Client: The target is a DSBA-like thioredoxin domain-containing protein from bacteria, and the binder is a 112-residue nanobody. These are the starting sequences, each numbered sequentially from its first residue.
Target: MTSATFAITWDYRCPFARNAHEHVLTGLAAGADWNVSFIPFSLGQAHVEEGQPSVWEKPEQDSGILALQAGVVIRDEYPDLFQAAHRALFAARHDEGRHLEDRAVIRETLTAVGLPADEVLARVDEGGLARVQAEHERYVASHSVWGVPTFIAGDQAVFVRLMDRAPLGAEAAPSIRAVERAVDLLTGWPELNEFKHTSIPR
Starting nanobody: EVQLVESGGGLVQAGGSLRLSCVASGIPFSKRALAWYRQPPGNERDWVATIGPTIILYADSVKGRFTVSRDNAKNTLYLQMNSLEPEDTATYYCWDGNFFIWGQGTLVTVSS

In silico complex, binder last:
């Protein structure tokens, strides 16, 4: 069993972040010997145009930032349940088509995975935005992160788009291979700049 | 192979007590967050209680009446239910959050 230490960025609105995180969560659930750091990154902030307010200034205008704050609070304060909540928040958006800016949707999703949703949301209100901002800005500065999902190990960071899913009940071996191959290339071949299947549109 | 098997359900009068068990196999039991859920007849599945390596959490509707516990040596999750009420009538399921796996369920009926 290969040990691996890496970070991965996410925003719940991104289906490719959903795909990559499904593979990571599937490997972790099967006992993969990984040390994974989950890093929030706001796509809304990444797409702010010159002259427009940042997501940090006007969070109520961004459809993704509430869920991202909830994910960070759960990661930090309810770690035993983070993996379940993480998968459920992606599923609420991409499988159920629910609006994650709706506080009731967040409450229902967290309750369904055994979290005290009102307490989590209270903690979101007490500094969740500042936590997301700090980590977003840190990784932009340290690794030039510009998108999700980005795999990070040591000084290296690579944007990796996986087109396939690992839904609940999927066999773990393909997910473990996919993640470990990405990390191997990330750390073992830093001179590899682009690797794009030409048949898949941008 | 991962399996969760619930037992201990039955018919009990209001005010009574019952203890449910869930035997788990094929998981690293002591490191898991495990939970009890219940599905009242004709309704959606509701969360009841969660126990993990560092946390124990309860739904408001059962706080003070139900106690979740685990025996790592036996790979068994327990739910002690006291002061039962007719609205506690449901099929009770144990759940592993890492695999999102459910047991087959055990029926609890609380008569008035």
């Amino acid at each position: 069993m290969t040990s691996a230490t890496f970070a991965i960025t996410w925003d719940y609105r991104c289906p490719f972040a959903r795909n990559a995180h499904e593979h990571v969560l599937t490997g972790l659930a099967a006992g993969a010997d990984w040390n994974v750091s989950f890093i929030p990154f706001s796509l809304g902030q990444a797409h702010v145009e010159e002259g427009q307010p940042s997501v940090w200034e006007k969070p109520e205008q961004d459809s993704g930032i509430l869920a991202l704050q909830a994910g960070v609070v759960i990661r930090d304060e309810y770690p035993d349940l983070f993996q379940a909540a993480h998968r459920a928040l992606f599923a609420a958006r991409h499988d159920e088509g629910r609006h994650l800016e709706d506080r009731a949707v967040i409450r229902e999703t967290l309750t369904a995975v055994g979290l005290p949703a009102d307490e989590v949301l209270a903690r979101v209100d007490e500094g969740g935005l500042a936590r997301v901002q700090a980590e977003h800005e840190r990784y932009v500065a340290s690794h030039s992160v510009w998108g999700v999902p980005t795999f990070i190990a040591g000084d290296q960071a690579v944007f990796v788009r996986l087109m396939d899913r690992a839904p609940l009940g999927a066999e773990a071996a393909p997910s473990i291979r996919a993640v470990e191959r990405a990390v191997d290339l990330l750390t073992g071949w830093p001179e590899l700049n682009e690797f794009k299947h030409t048949s898949i549109p941008r | 192979e991962v399996q969760l098997v619930e037992s201990g359900g039955g018919l009990v009068q209001a005010g009574g007590s019952l203890r449910l068990s869930c035997v788990a196999s094929g998981i690293p039991f002591s490191k898991r967050a495990l939970a009890w859920y219940r599905q009242p007849p004709g309704n959606e599945r509701d969360w009841v209680a969660t126990i993990g390596p560092t946390i124990i959490l309860y739904a408001d509707s059962v706080k003070g009446r139900f106690t979740v516990s685990r025996d790592n040596a036996k790979n068994t999750l327990y739910l002690q239910m006291n002061s039962l009420e007719p609205e506690d009538t449901a099929t009770y399921y144990c759940w592993d959050g890492n695999f999102f796996i459910w047991g087959q369920g055990t029926l609890v009926t609380v008569s008035s």
Where does the nanobody sit?

Consultant: It covers a mostly greasy patch on the target, edged with acid. Target residues Ala84, Ala88, Ala112 and Val113 lie in helices, while Tyr78, Asp80, Leu81, Gly114, Pro116 and Leu168 lie in loops. The binder's CDR2 works around Asp80 and Leu81: Thr54 hydrogen-bonds to Asp80, and Ile55 packs against both. In CDR3, Trp95 and Phe100 cover Ala84 and its neighbours, while Asn98 and Phe99 reach Ala29. Structures and outcomes alike are computed, not measured; the binding effects are plausible, but they remain predictions.

Client: The first round changes the binder's phenylalanine 99 to asparagine, in CDR3. Does that make it a weaker binder of the target?

Consultant: Yes, weaker, by prediction. In the starting design, Phe99 lies against the target's Ala29 and Ala30. The model finds no dependable placement for the variant, so its new contacts can't be read. A likely reason is that asparagine, smaller and polar, is a poor match for two alanines. The starting design remains the current lead.

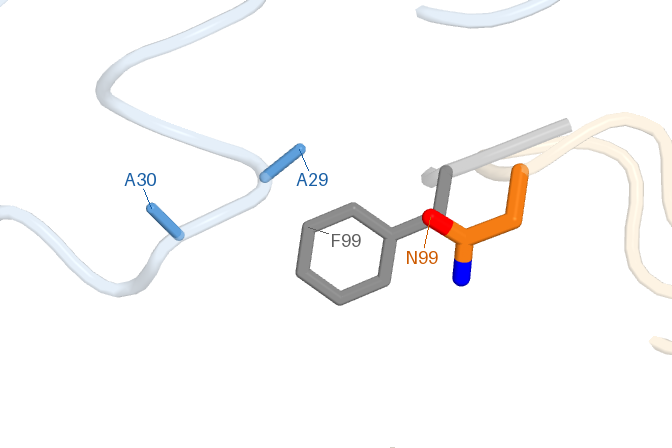
Phenylalanine 99 to asparagine, old side chain gray and new one orange, beside the target's Ala29 and Ala30 in blue. Only one of the repeated predictions is pictured each time, with dashes for its possible hydrogen bonds; a bond that most other predictions lack is treated as absent in the text.

Client: Next is glycine 52 to glutamate, in CDR2. How would you characterise its impact on the bound state?

Consultant: The bound state is predicted to be destabilised. Gly52 only grazes the target's Asp80, and the glutamate variant has no reliable pose. Presumably a bulky side chain is hard to fit where glycine had none. The starting design stays in front.

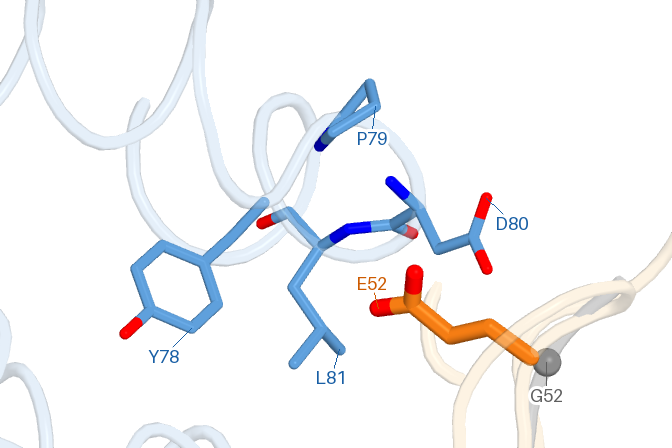
Glycine 52 to glutamate, laid onto the earlier design's pose, near the target's Tyr78, Pro79, Asp80 and Leu81.

Client: This round pairs threonine 50 to tyrosine, in CDR2, with asparagine 98 to aspartate, in CDR3. Say whether the pair raises binding.

Consultant: It doesn't; it is predicted to lower it. Thr50 packs on the target's Leu81, while Asn98 touches Ala29 and hydrogen-bonds to Gln83. With no trustworthy pose for the variant, the fate of those contacts is unknown, and neither substitution can be singled out. The lead is unchanged.

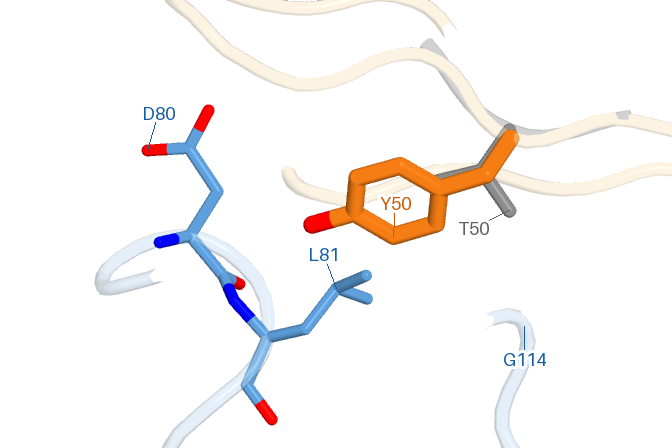
Threonine 50 to tyrosine, laid onto the earlier design's pose, near the target's Asp80, Leu81 and Gly114.

Client: Now leucine 57 to phenylalanine, in CDR2, together with phenylalanine 99 to tyrosine. Is the result a weaker binder?

Consultant: Yes, weaker, the model predicts. Leu57 makes only light contact with the target's Leu81, Gly114 and Pro116, and Phe99 packs on Ala29 and Ala30. Again the variant's placement is uncertain, so the contacts neither explain the drop nor divide the blame. The starting design is still the current lead.

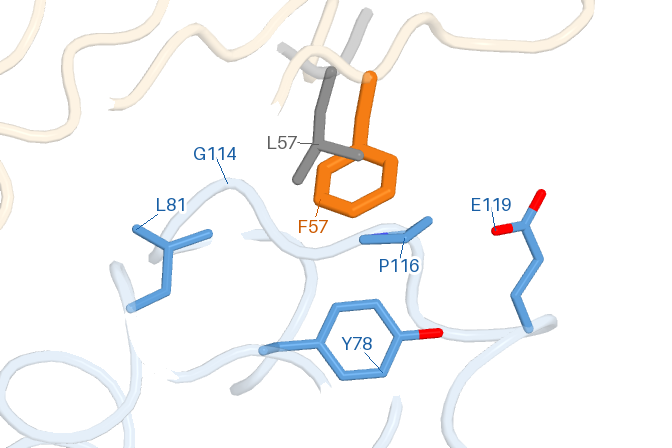
Leucine 57 to phenylalanine, near the target's Tyr78, Leu81, Gly114, Pro116 and Glu119.

Client: What do glycine 52 to serine and phenylalanine 100 to valine, made together, do to the bound state?

Consultant: They destabilise it, according to the prediction. Phe100, in CDR3, packs on the target's Ala84, Arg87 and Leu168, whereas Gly52 barely meets Asp80. Valine offers less surface than phenylalanine, which may contribute, but the pose is unreliable and the two changes are not separated. The lead does not move.

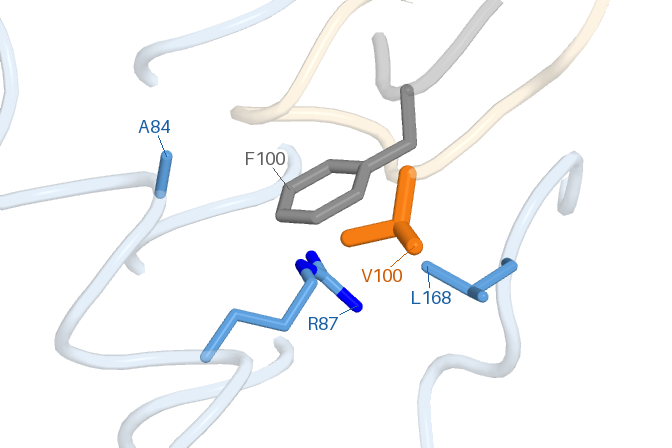
Phenylalanine 100 to valine, near the target's Ala84, Arg87 and Leu168.

Client: Glycine 52 to lysine puts a positive charge near Asp80. Say whether it raises binding.

Consultant: It doesn't; predicted binding falls. An opposite charge might seem welcome beside Asp80, yet no dependable pose emerges. Glutamate also lost here, so size looks a likelier problem than the sign of the charge. Gly52 stays, and so does the current lead.

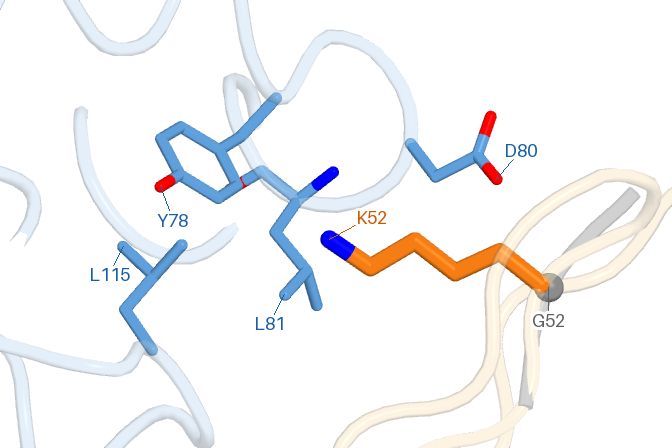
Glycine 52 to lysine, laid onto the earlier design's pose, near the target's Tyr78, Asp80, Leu81 and Leu115.

Client: Does isoleucine 56 to threonine, in CDR2, make this a weaker binder?

Consultant: No, predicted binding is essentially unchanged. Neither Ile56 nor Thr56 holds a steady contact with the target, which fits a flat result. Thr50 gains a hydrogen bond to the backbone of the target's Gly114, without visible benefit. The substitution is not carried forward.

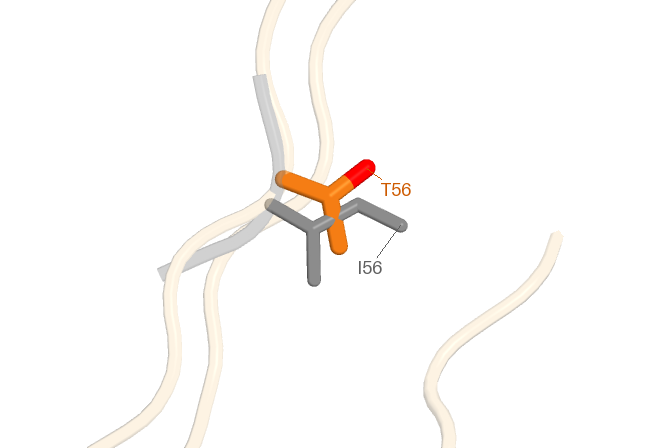
Isoleucine 56 to threonine, with no target residue close enough to be drawn.

Client: Leucine 57 to phenylalanine returns, this time alone. How does it affect the bound state?

Consultant: The bound state is predicted to be strongly stabilised. Where Leu57 only brushed the target, Phe57 packs on Tyr78, Leu81 and Pro116. The larger aromatic side chain probably suits this greasy, partly aromatic surface better. Some contacts elsewhere are lost, including Phe100 on Leu168, but the balance is favourable. Phe57 enters the current lead. It also casts suspicion on tyrosine 99 in the earlier pair, though that pair had no firm pose.

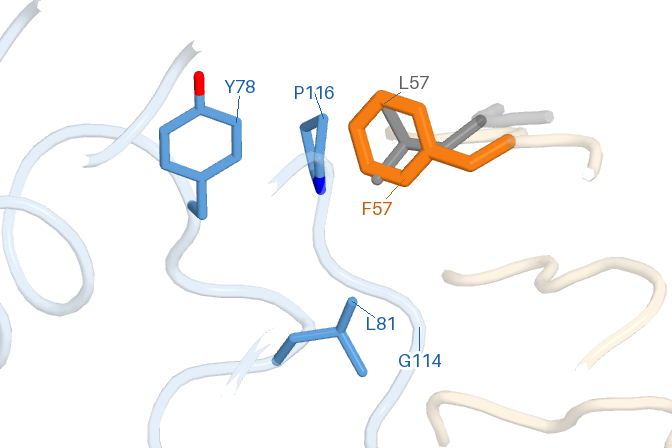
Leucine 57 to phenylalanine, near the target's Tyr78, Leu81, Gly114 and Pro116.

Client: On that lead, glycine 97 becomes alanine, in CDR3. Say whether it raises binding.

Consultant: It doesn't; the prediction is a large loss. Gly97 barely meets the target's Ala84, and Ala97 adds only a light touch on Leu81. Elsewhere, Phe57 loses Leu81 and Arg32 loses its packing on Ala29, while Tyr37 and Thr50 gain hydrogen bonds to the backbone of Gly114. These mixed changes don't clearly explain so large a drop. The lead keeps Gly97.

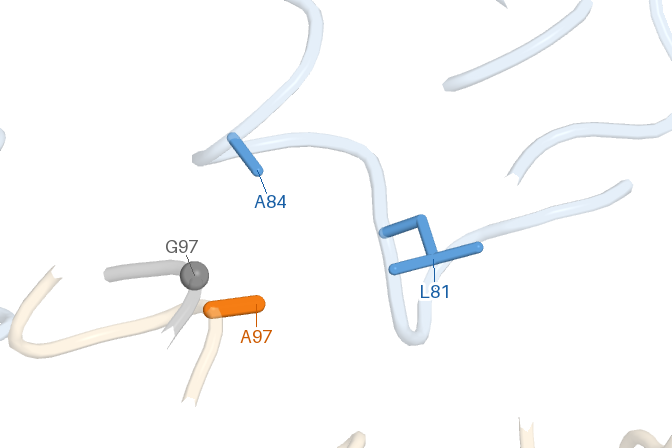
Glycine 97 to alanine, near the target's Leu81 and Ala84.

Client: Does phenylalanine 100 to isoleucine make the current lead a weaker binder?

Consultant: No, the prediction is about level. Phe100 packs on the target's Ala84, Arg87 and Ala88; Ile100 keeps only Arg87. Isoleucine is still hydrophobic, which may help it hold its own despite the narrower contact. With no gain, Phe100 stays in the lead.

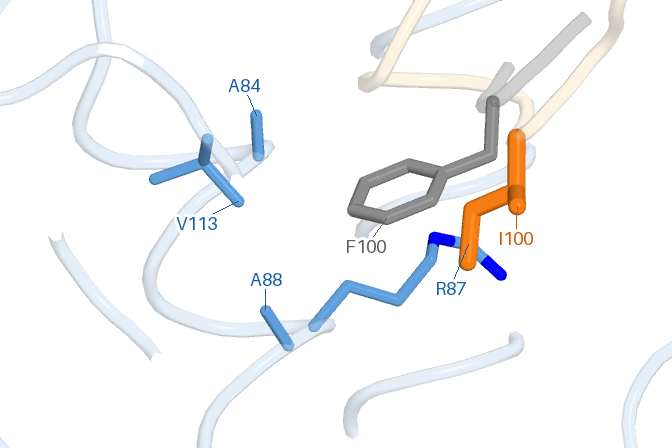
Phenylalanine 100 to isoleucine, near the target's Ala84, Arg87, Ala88 and Val113.

Client: What does asparagine 98 to aspartate do to the bound state on its own?

Consultant: It destabilises it, the model predicts. Asp98 still packs on the target's Ala29 and Gln83, and its backbone gains a hydrogen bond to Arg87. What disappears is Asn98's hydrogen bond to Gln83, a plausible cost of replacing a neutral amide with an acid. The current lead retains Asn98.

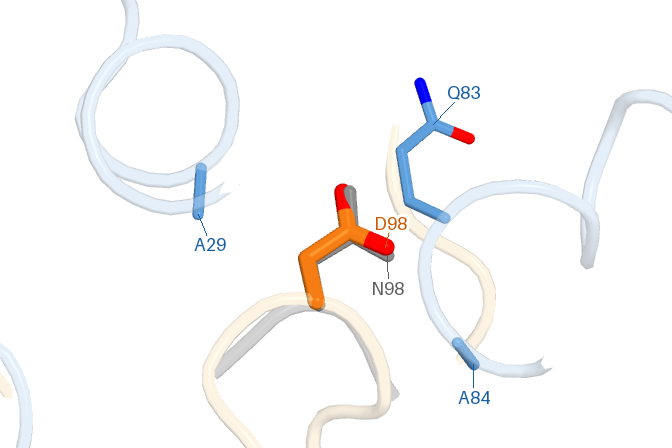
Asparagine 98 to aspartate, near the target's Ala29, Gln83 and Ala84.

Client: Take isoleucine 56 to threonine and glycine 97 to alanine together. Say whether they raise binding.

Consultant: They don't; predicted binding drops sharply. Residue 56 still has no steady target contact, and Ala97 again only skims Leu81 and Ala84. Phe57 loses Leu81 here too. Alanine 97 alone gave a similarly large loss, so it is the likelier culprit, though the contacts don't show why. Neither substitution is kept.

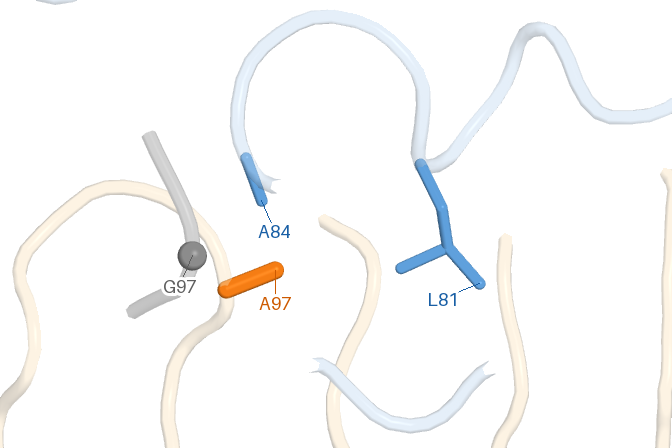
Glycine 97 to alanine, from the pair with threonine 56, near the target's Leu81 and Ala84.

Client: Now arginine 32 to serine, in CDR1, joins glycine 97 to alanine. Does this pair make a weaker binder?

Consultant: No, a stronger one is predicted. Arg32 packs on the target's Ala29 and hydrogen-bonds to its backbone; Ser32 has no steady contact. Yet Tyr37 gains hydrogen bonds to the backbones of Thr111 and Gly114, and Trp47 packs on Pro116. Because alanine 97 alone did badly, the gain seems to depend on serine 32, perhaps because a smaller side chain lets the binder resettle. Serine 32 alone is untested. Both substitutions join the current lead.

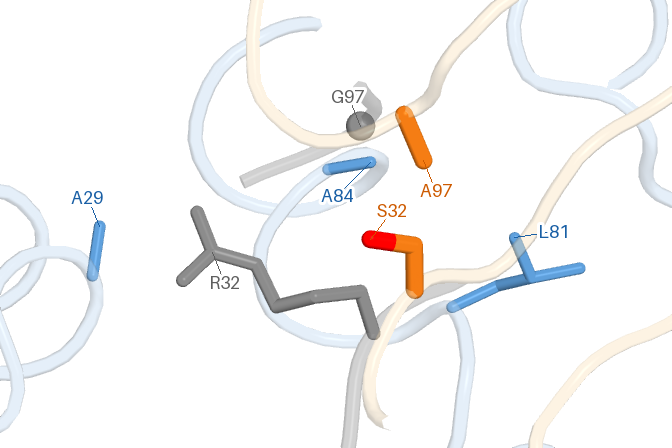
Arginine 32 to serine and glycine 97 to alanine, near the target's Ala29, Leu81 and Ala84.

Client: How would you characterise threonine 54 to glycine with isoleucine 55 to leucine, both in CDR2?

Consultant: As destabilising to the bound state, by prediction. Gly54 keeps the backbone hydrogen bond to the target's Asp80 but loses the one made by threonine's side chain. Leu55 also keeps its backbone bond to Asp80, but trades packing on Leu81 for Tyr78. The lost side-chain bond may matter, though the pair doesn't isolate it. The lead stands.

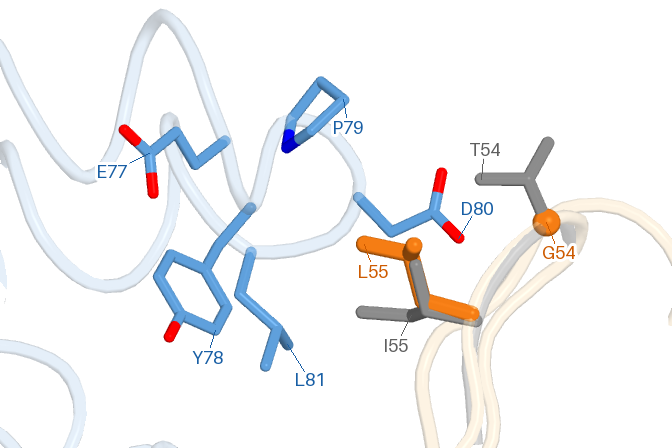
Threonine 54 to glycine and isoleucine 55 to leucine, near the target's Glu77, Tyr78, Pro79, Asp80 and Leu81.

Client: Say whether threonine 54 to aspartate raises binding.

Consultant: It doesn't; a large drop is predicted. The backbone hydrogen bond to the target's Asp80 survives, but threonine's side-chain bond is replaced by a negative charge close to another. Repulsion between the two acids is the likely reason. Thr54 remains in the current lead.

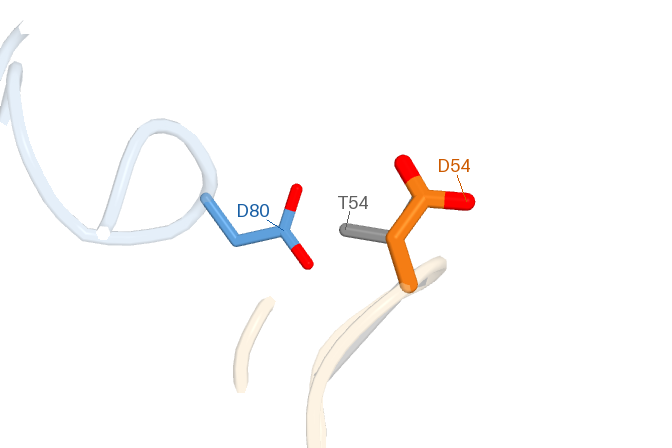
Threonine 54 to aspartate, near the target's Asp80.

Client: Does isoleucine 55 to arginine make it a weaker binder?

Consultant: No, a stronger one, the model predicts. Ile55 packs on the target's Asp80 and Leu81. Arg55 gives up that packing, keeps the backbone hydrogen bond to Asp80, and adds a side-chain hydrogen bond to the backbone of Glu77. Its long, positively charged side chain plausibly suits this acidic edge. Thr50 also packs on Gly114. Arg55 joins the lead.

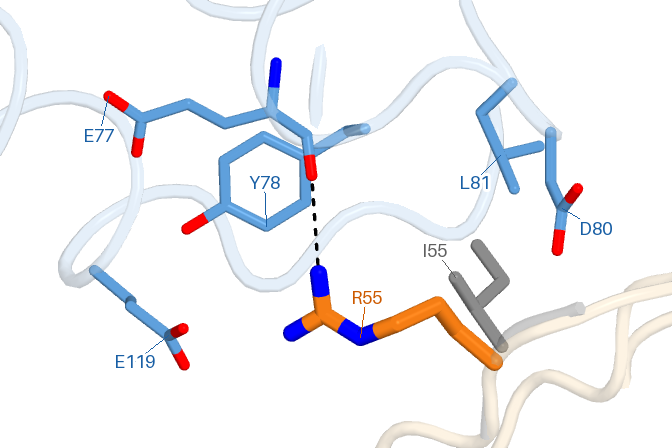
Isoleucine 55 to arginine, near the target's Glu77, Tyr78, Asp80, Leu81 and Glu119.

Client: Which design is best overall?

Consultant: This one, carrying Ser32, Arg55, Phe57 and Ala97, and predicted to bind far better than the start.
Best design: EVQLVESGGGLVQAGGSLRLSCVASGIPFSKSALAWYRQPPGNERDWVATIGPTRIFYADSVKGRFTVSRDNAKNTLYLQMNSLEPEDTATYYCWDANFFIWGQGTLVTVSS

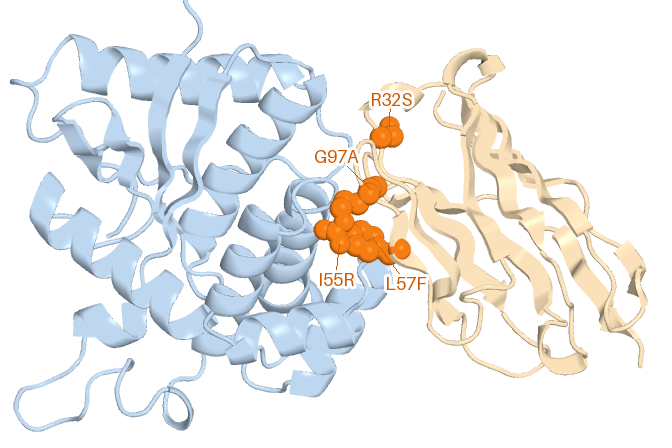
The whole final complex, target pale blue and binder pale orange, with the side chains that differ from the start as orange spheres.

Client: So what does this target want from a binder?

Consultant: The predictions favor a broad hydrophobic face with well-placed polar contacts at its acidic edge. At position 57, a large aromatic side chain covers the target's Tyr78 and Pro116. At 100, a sizeable hydrophobic one suits the pocket around Ala84, Ala88, Val113 and Leu168; isoleucine is about as good as phenylalanine, while valine was tried only alongside serine 52. Trp95, Trp47 and Tyr37 also support the modelled interface, but none was varied.

Near Asp80, keep threonine at 54 for its side-chain hydrogen bond and avoid an acid there. At 55, arginine's reach to Glu77 is favored over isoleucine. Leave 52 as glycine: glutamate and lysine both lose, and serine lost in a pair. Asparagine is favored over aspartate at 98, though its contacts thin out in later leads. Phenylalanine is the safer choice at 99, though the final model shows no lasting contact for it. Treat 32 and 97 together: alanine 97 is predicted to be harmful beside arginine 32 but acceptable beside serine 32. Position 56 matters little by itself.